The site on the DUF192 domain-containing protein from Halocatena posed a problem of mixed chemistry: a binder had to cover hydrophobic side chains, carried on loops, while accommodating the charged arginines beside them. The binder was a nanobody, numbered sequentially along its chain. All structures and outcomes described here were predicted by modelling, and none was checked by experiment.

Target sequence: MRIVHESGQVLARDVEVADRTSIFGQHPSVMGRRSIPEAYALAVRFDDQQPRTVRTPLVFMSLDVCWVCDGIVEAMTTLRPLVGHGSAVADTVLEFPAGTLDDNGVTTDDRIELRTPV

Starting nanobody: EVQLLESGGGLVQAGDSLRLSCAASGRTFDIAVMGWFRQAPGKEREFVAAIILSDGNTYYADSVKGRFTISRDNAKNTVYLQMNSLKPEDTAIYYCAAIKLLFNGDDDDVDYKVYWGQGTQVTVSS

Backbone model:
Amino acid sequence: MRIVHESGQVLARDVEVADRTSIFGQHPSVMGRRSIPEAYALAVRFDDQQPRTVRTPLVFMSLDVCWVCDGIVEAMTTLRPLVGHGSAVADTVLEFPAGTLDDNGVTTDDRIELRTPV
Amino acid sequence: EVQLLESGGGLVQAGDSLRLSCAASGRTFDIAVMGWFRQAPGKEREFVAAIILSDGNTYYADSVKGRFTISRDNAKNTVYLQMNSLKPEDTAIYYCAAIKLLFNGDDDDVDYKVYWGQGTQVTVSS
Repeated sequence: MRIVHESGQVLARDVEVADRTSIFGQHPSVMGRRSIPEAYALAVRFDDQQPRTVRTPLVFMSLDVCWVCDGIVEAMTTLRPLVGHGSAVADTVLEFPAGTLDDNGVTTDDRIELRTPV
Repeated sequence: EVQLLESGGGLVQAGDSLRLSCAASGRTFDIAVMGWFRQAPGKEREFVAAIILSDGNTYYADSVKGRFTISRDNAKNTVYLQMNSLKPEDTAIYYCAAIKLLFNGDDDDVDYKVYWGQGTQVTVSS
């Protein structure tokens, strides 16, 4: 699975998909790690569009976070280790290594797609 | 309900060492992580180092790896930041942070609280 921006740029090639966060506002796959690979992303997919809060407890590097509704970027931010928080309405939350969004020119209202390889 | 007191800041020269202390008091029983952040003039507060109190695992920002060491004294709820090979770029107010993880059994709630100290100034002259 890949995450692709409307420009054709690939934002991530190693995508982990989850259907919930833990009670800490974060998925365990990014907790306790010393680093996150540059091609990695966590995609948390939900059945509906609701406020989705992301926090960084036990996350020891900065994360780029993108809140997506129907494939359109609703909000985005970079969360600090341990003390970061952010919330926006989303049916999908994407989490990347810090710098991913800026380096690829991603802004609000852009289109992002999760593509399964054929 | 948690108070953090930093100490050990000061004025030093480039290449010098300095040791910061952070003493936690109050309801400290459930603190899971303690760490250090810093803020230089005109910049955002940035992560420096953290230690998980249950297992002693340590984590560092890339800019300080190999120069700074975080450690703890379990008997006194105190963490330390040993800062070696200091550079003028390390000049900042250093803040201690403590993080309590709270469990309420609901998967919709975010259950942690962050406590900050008042900060201690570190100034590194060339």

The first mutant combined A to T at position 50, I to R at 52, L to I at 102 and D to Q at 111. In CDR2, A50 and I52 had rested on target F60; in CDR3, L102 had grazed target F24, and D111 both I23 and F24. Computed binding fell sharply. No reliable pose emerged, and crowding or added polarity beside F60 was only one possible cause.

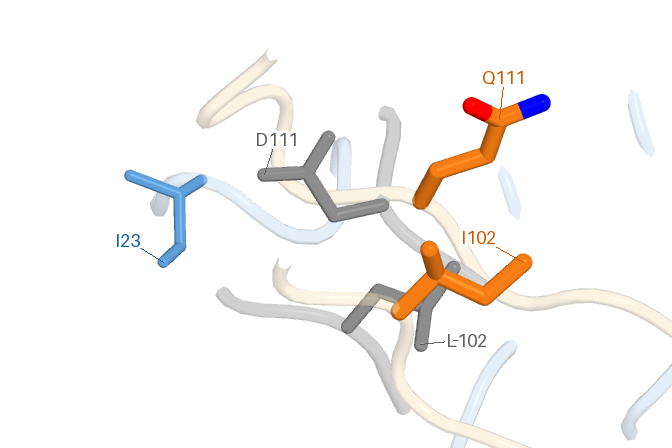
The superposed mutations D to Q at 111 and L to I at 102 near target I23, with old side chains gray, new ones orange and target residues blue. Each close-up shows one of several predicted models, with close polar atoms joined by dashes; the text goes by what most predictions agree on, which may be fewer bonds.

Next came D to Y at position 106, which had no stable contact, and V to R at 110, which had leaned on target F24. The pair was predicted to weaken binding. The pose was uncertain, but arginine plausibly made a poor replacement for a hydrophobic contact.

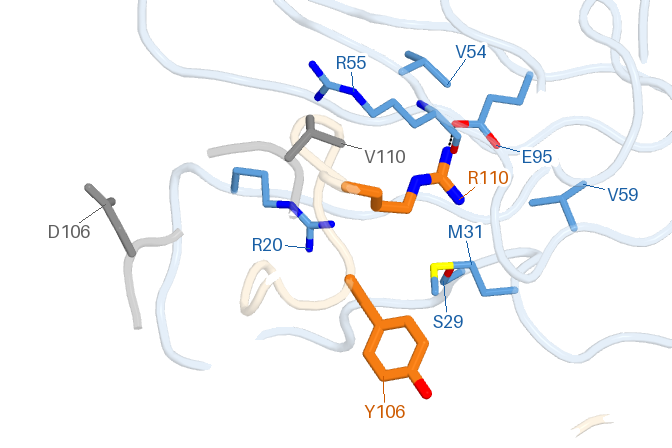
V to R at 110 and D to Y at 106, with target residues including R20, M31 and R55.

The third mutant carried T to S at position 58, whose backbone had hydrogen-bonded to target R34, and L to K at 101, which had contacted target F24 and L58. It ranked far worse and could not be placed confidently. Since serine could offer the same backbone bond, a charge among nonpolar groups seemed the likelier fault.

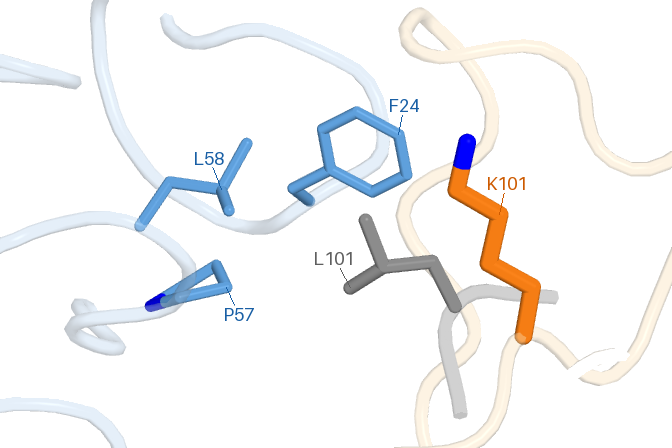
L to K at 101, superposed beside target F24, P57 and L58.

Binder Y59 had lain against target G32, R34 and F60, and F103 against I23. The mutations Y to W at position 59 and F to L at 103 came with D to S at the non-contacting 107 and D to G at the lightly touching 111. Computed binding went down. With no dependable pose, a misfit of the larger ring remained conjecture.

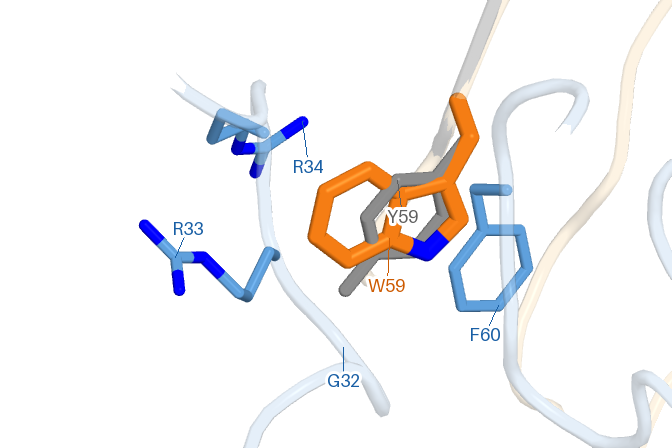
Y to W at 59, with target G32, R33, R34 and F60.

Another mutant combined Y to F at position 59, L to V at 101, F to Q at 103 and D to Y at 106, altering contacts with target F60, F24 and I23, among others. It ranked worse, and its placement was unclear. Losing the tyrosine hydroxyl or shortening the leucine could each have contributed.

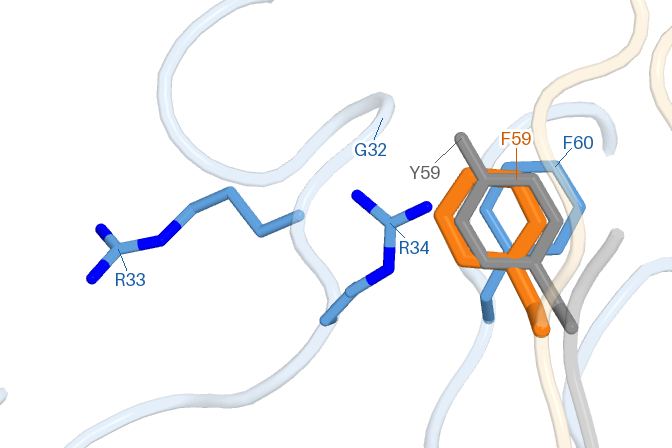
Y to F at 59, with target G32, R33, R34 and F60.

In CDR3, I99 had touched target L82, while Y112 had covered R55 and P57 and hydrogen-bonded to the G84 backbone. The mutations I to L at position 99 and Y to I at 112, with D to P at 106 and D to S at 109, both out of contact, were predicted to be very damaging. No firm pose was found. Isoleucine lacked tyrosine's ring and hydroxyl, and proline may have constrained the loop.

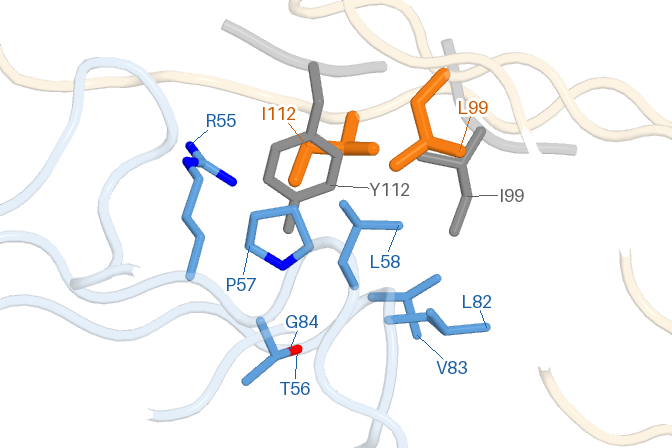
Y to I at 112 and I to L at 99, with target residues including R55, P57, L82 and G84.

The seventh mutant paired A to L at position 32, a CDR1 residue without lasting contacts, with T to E at 58, the backbone partner of target R34. It was predicted to strengthen binding and became the working design. Binder L32 reached target L58, E58 kept the backbone bond, and V110 gained contact with I23. Extra hydrophobic burial or an acid near the arginines may have helped, though E58 showed no salt bridge.

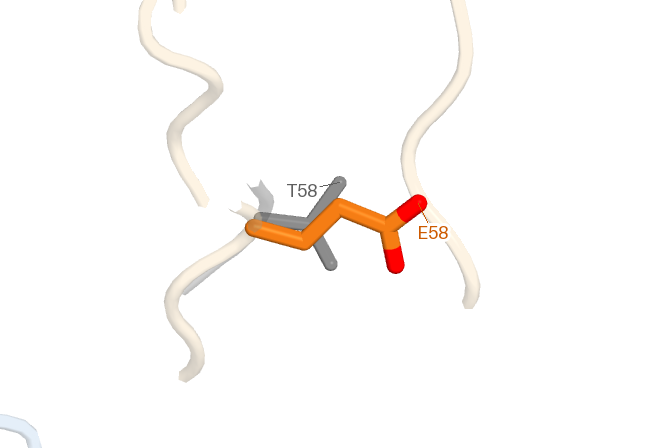
T to E at 58, with no target residue near enough to be drawn.

On this background, L to T at position 102, now clear of the target, was combined with V to L at 110, which had touched target I23 and F24. The mutant was predicted to bind much more weakly. Its pose was unresolved, and the earlier contacts did not explain so large a loss.

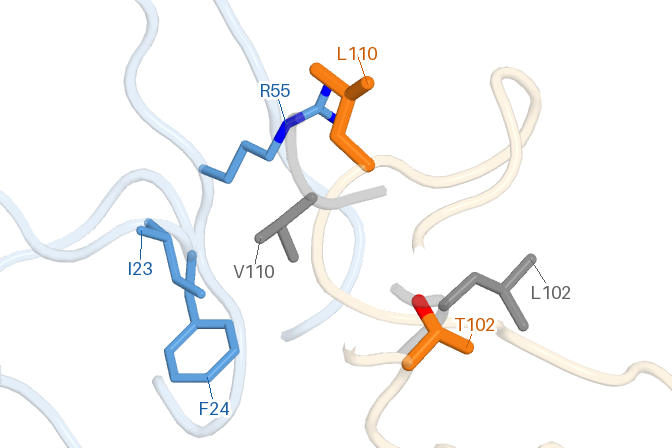
V to L at 110 and L to T at 102, with target I23, F24 and R55.

The next mutant carried L to I at position 32, Y to K at 59, D to E at 111 and Y to I at 112. In the working design, L32 had touched target L58; Y59 had hydrogen-bonded to the G32 backbone and lain along R33, R34 and F60; and D111 had formed a salt bridge with R55, which Y112 also contacted. Computed binding dropped steeply, without a credible pose. Removing both tyrosines and placing lysine near arginines were plausible causes.

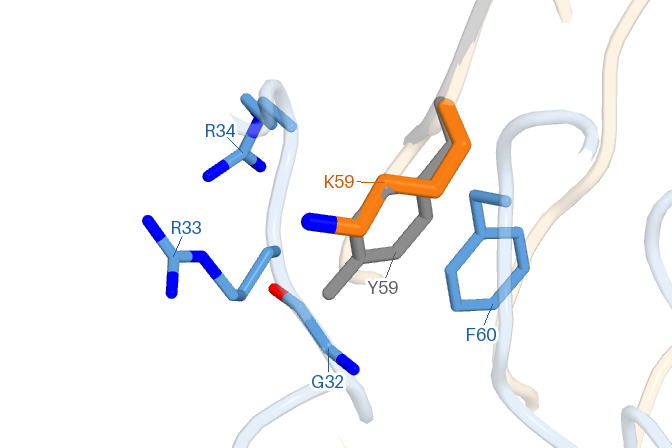
Y to K at 59, superposed beside target G32, R33, R34 and F60.

The mutation I to K at position 52, which had packed against target F60, was then paired with V to L at 110, the neighbor of I23 and F24. This mutant ranked better and became the working design. K52 only brushed F60, L110 lay on F24, and Y112 now reached F24 too. Closer packing around that ring may have helped, although the eighth mutant had also carried L110, so its effect apparently depended on context.

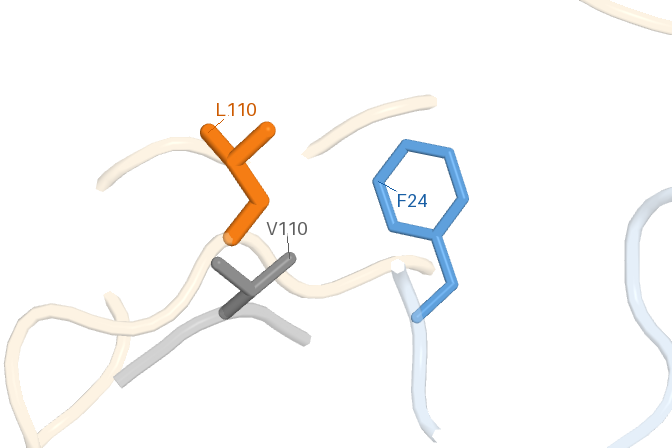
V to L at 110, superposed beside target F24.

Methionine was tried at two sites: I to M at position 99, which had grazed target P57 and L82, and L to M at 110, on F24. The pair was predicted to be tolerated without gain and was not retained. M99 met P57 and L58 and M110 kept F24, but binder V33 lost target L82, suggesting an even exchange of hydrophobic contacts.

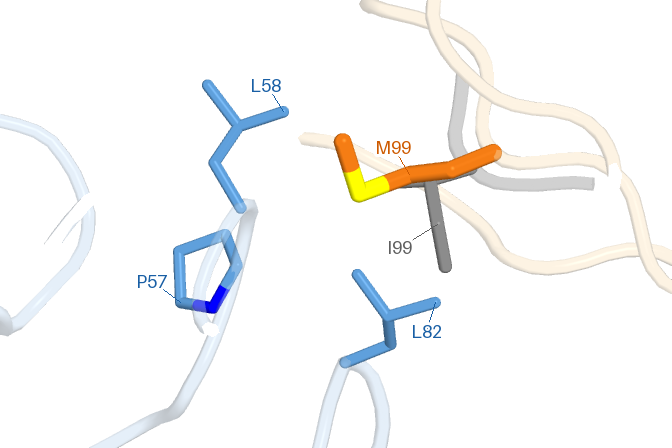
I to M at 99, with target P57, L58 and L82.

The twelfth mutant joined Y to M at position 59, replacing the ring along target G32 to R34 and F60, with L to F at 101, beside F24. It was predicted to weaken binding greatly, and no pose was trustworthy. Methionine could not reproduce the tyrosine hydroxyl, and phenylalanine may have fitted poorly.

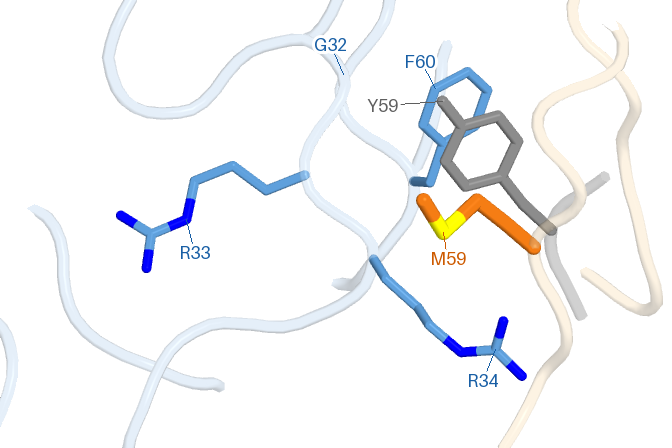
Y to M at 59, with target G32, R33, R34 and F60.

Binder V33 had sat against target F60 and L82, and I99 lightly against P57 and L82. With V to F at position 33 and I to L at 99, the design ranked far worse. Its pose was uncertain, but a ring at 33 may have overfilled the space.

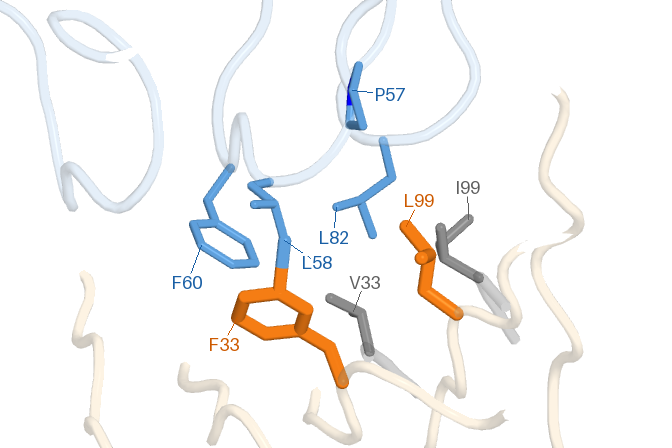
V to F at 33 and I to L at 99, with target P57, L58, F60 and L82.

A further mutant combined F to S at position 29, L to T at 102 and F to Y at 103, all then without stable contacts, with L to I at 110, on target F24. Computed binding went up, and this became the working design. I110 stayed on F24 and the others remained uninvolved, so the contacts left the gain unexplained.

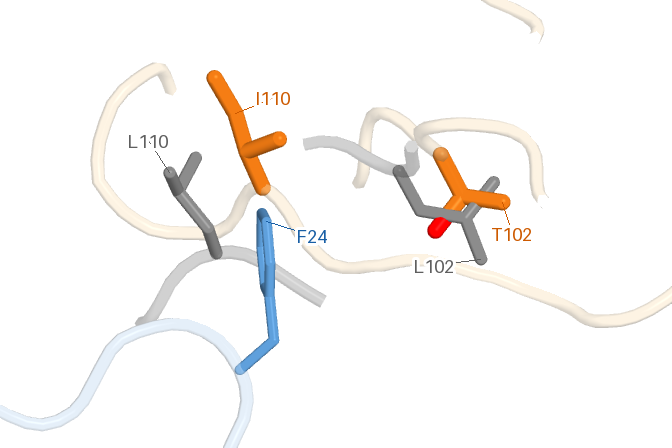
L to I at 110 and L to T at 102, with target F24.

The mutations L to W at position 101 and Y to Q at 112 replaced residues that had shared target F24, with Y112 also covering R55 and P57. They were predicted to be severely damaging. W101 met I23, P57 and L58, while Q112 touched F24 and hydrogen-bonded to the L82 backbone. However, binder V33 lost L82, Y59 lost its packing on G32, and the D111 salt bridge disappeared, suggesting that local gains had displaced the wider interface.

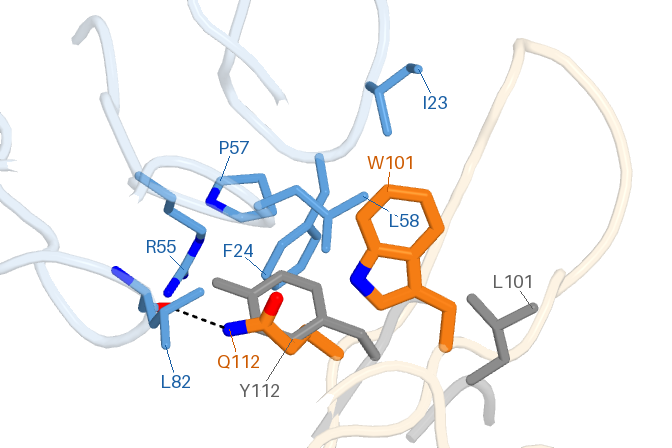
Y to Q at 112 and L to W at 101, with target I23, F24, R55, P57, L58 and L82.

The fourteenth mutant was the best overall, ranking far above the start with a confidently predicted interface. It carried S29, L32, K52, E58, T102, Y103 and I110.

Final nanobody: EVQLLESGGGLVQAGDSLRLSCAASGRTSDILVMGWFRQAPGKEREFVAAIKLSDGNEYYADSVKGRFTISRDNAKNTVYLQMNSLKPEDTAIYYCAAIKLTYNGDDDDIDYKVYWGQGTQVTVSS

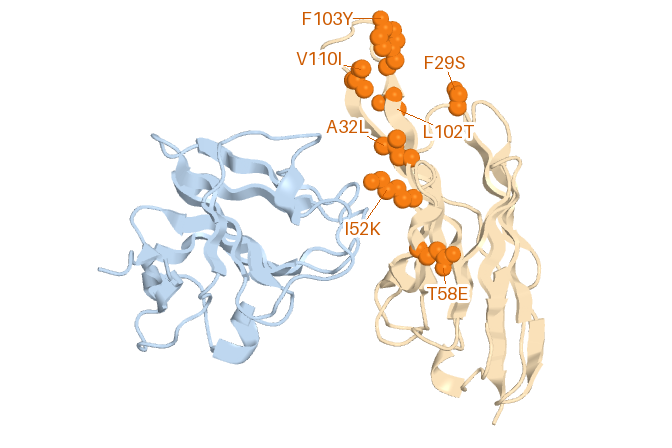
The final complex, with the target pale blue, the binder pale orange and side chains differing from the start as orange spheres.

The predictions favored hydrophobic coverage bordered by polar contacts. Binder V33 and A50 met target F60, while V33 and framework F37, F47 and W116, with V114, covered P81 to V83. Target F24 was suited by leucine at binder position 101 and an aliphatic residue at 110. Tyrosine was favored at 59, along target G32 to R34 and F60, and at 112, over F24, R55 and P57. Binder D111 paired with target R55, and the backbones of binder R45 and E58 bonded to target R80 and R34, respectively. The predictions argued against replacing either tyrosine or L101, adding positive charge at 110, or placing a bulky ring at 33, although no such mutation was tested alone.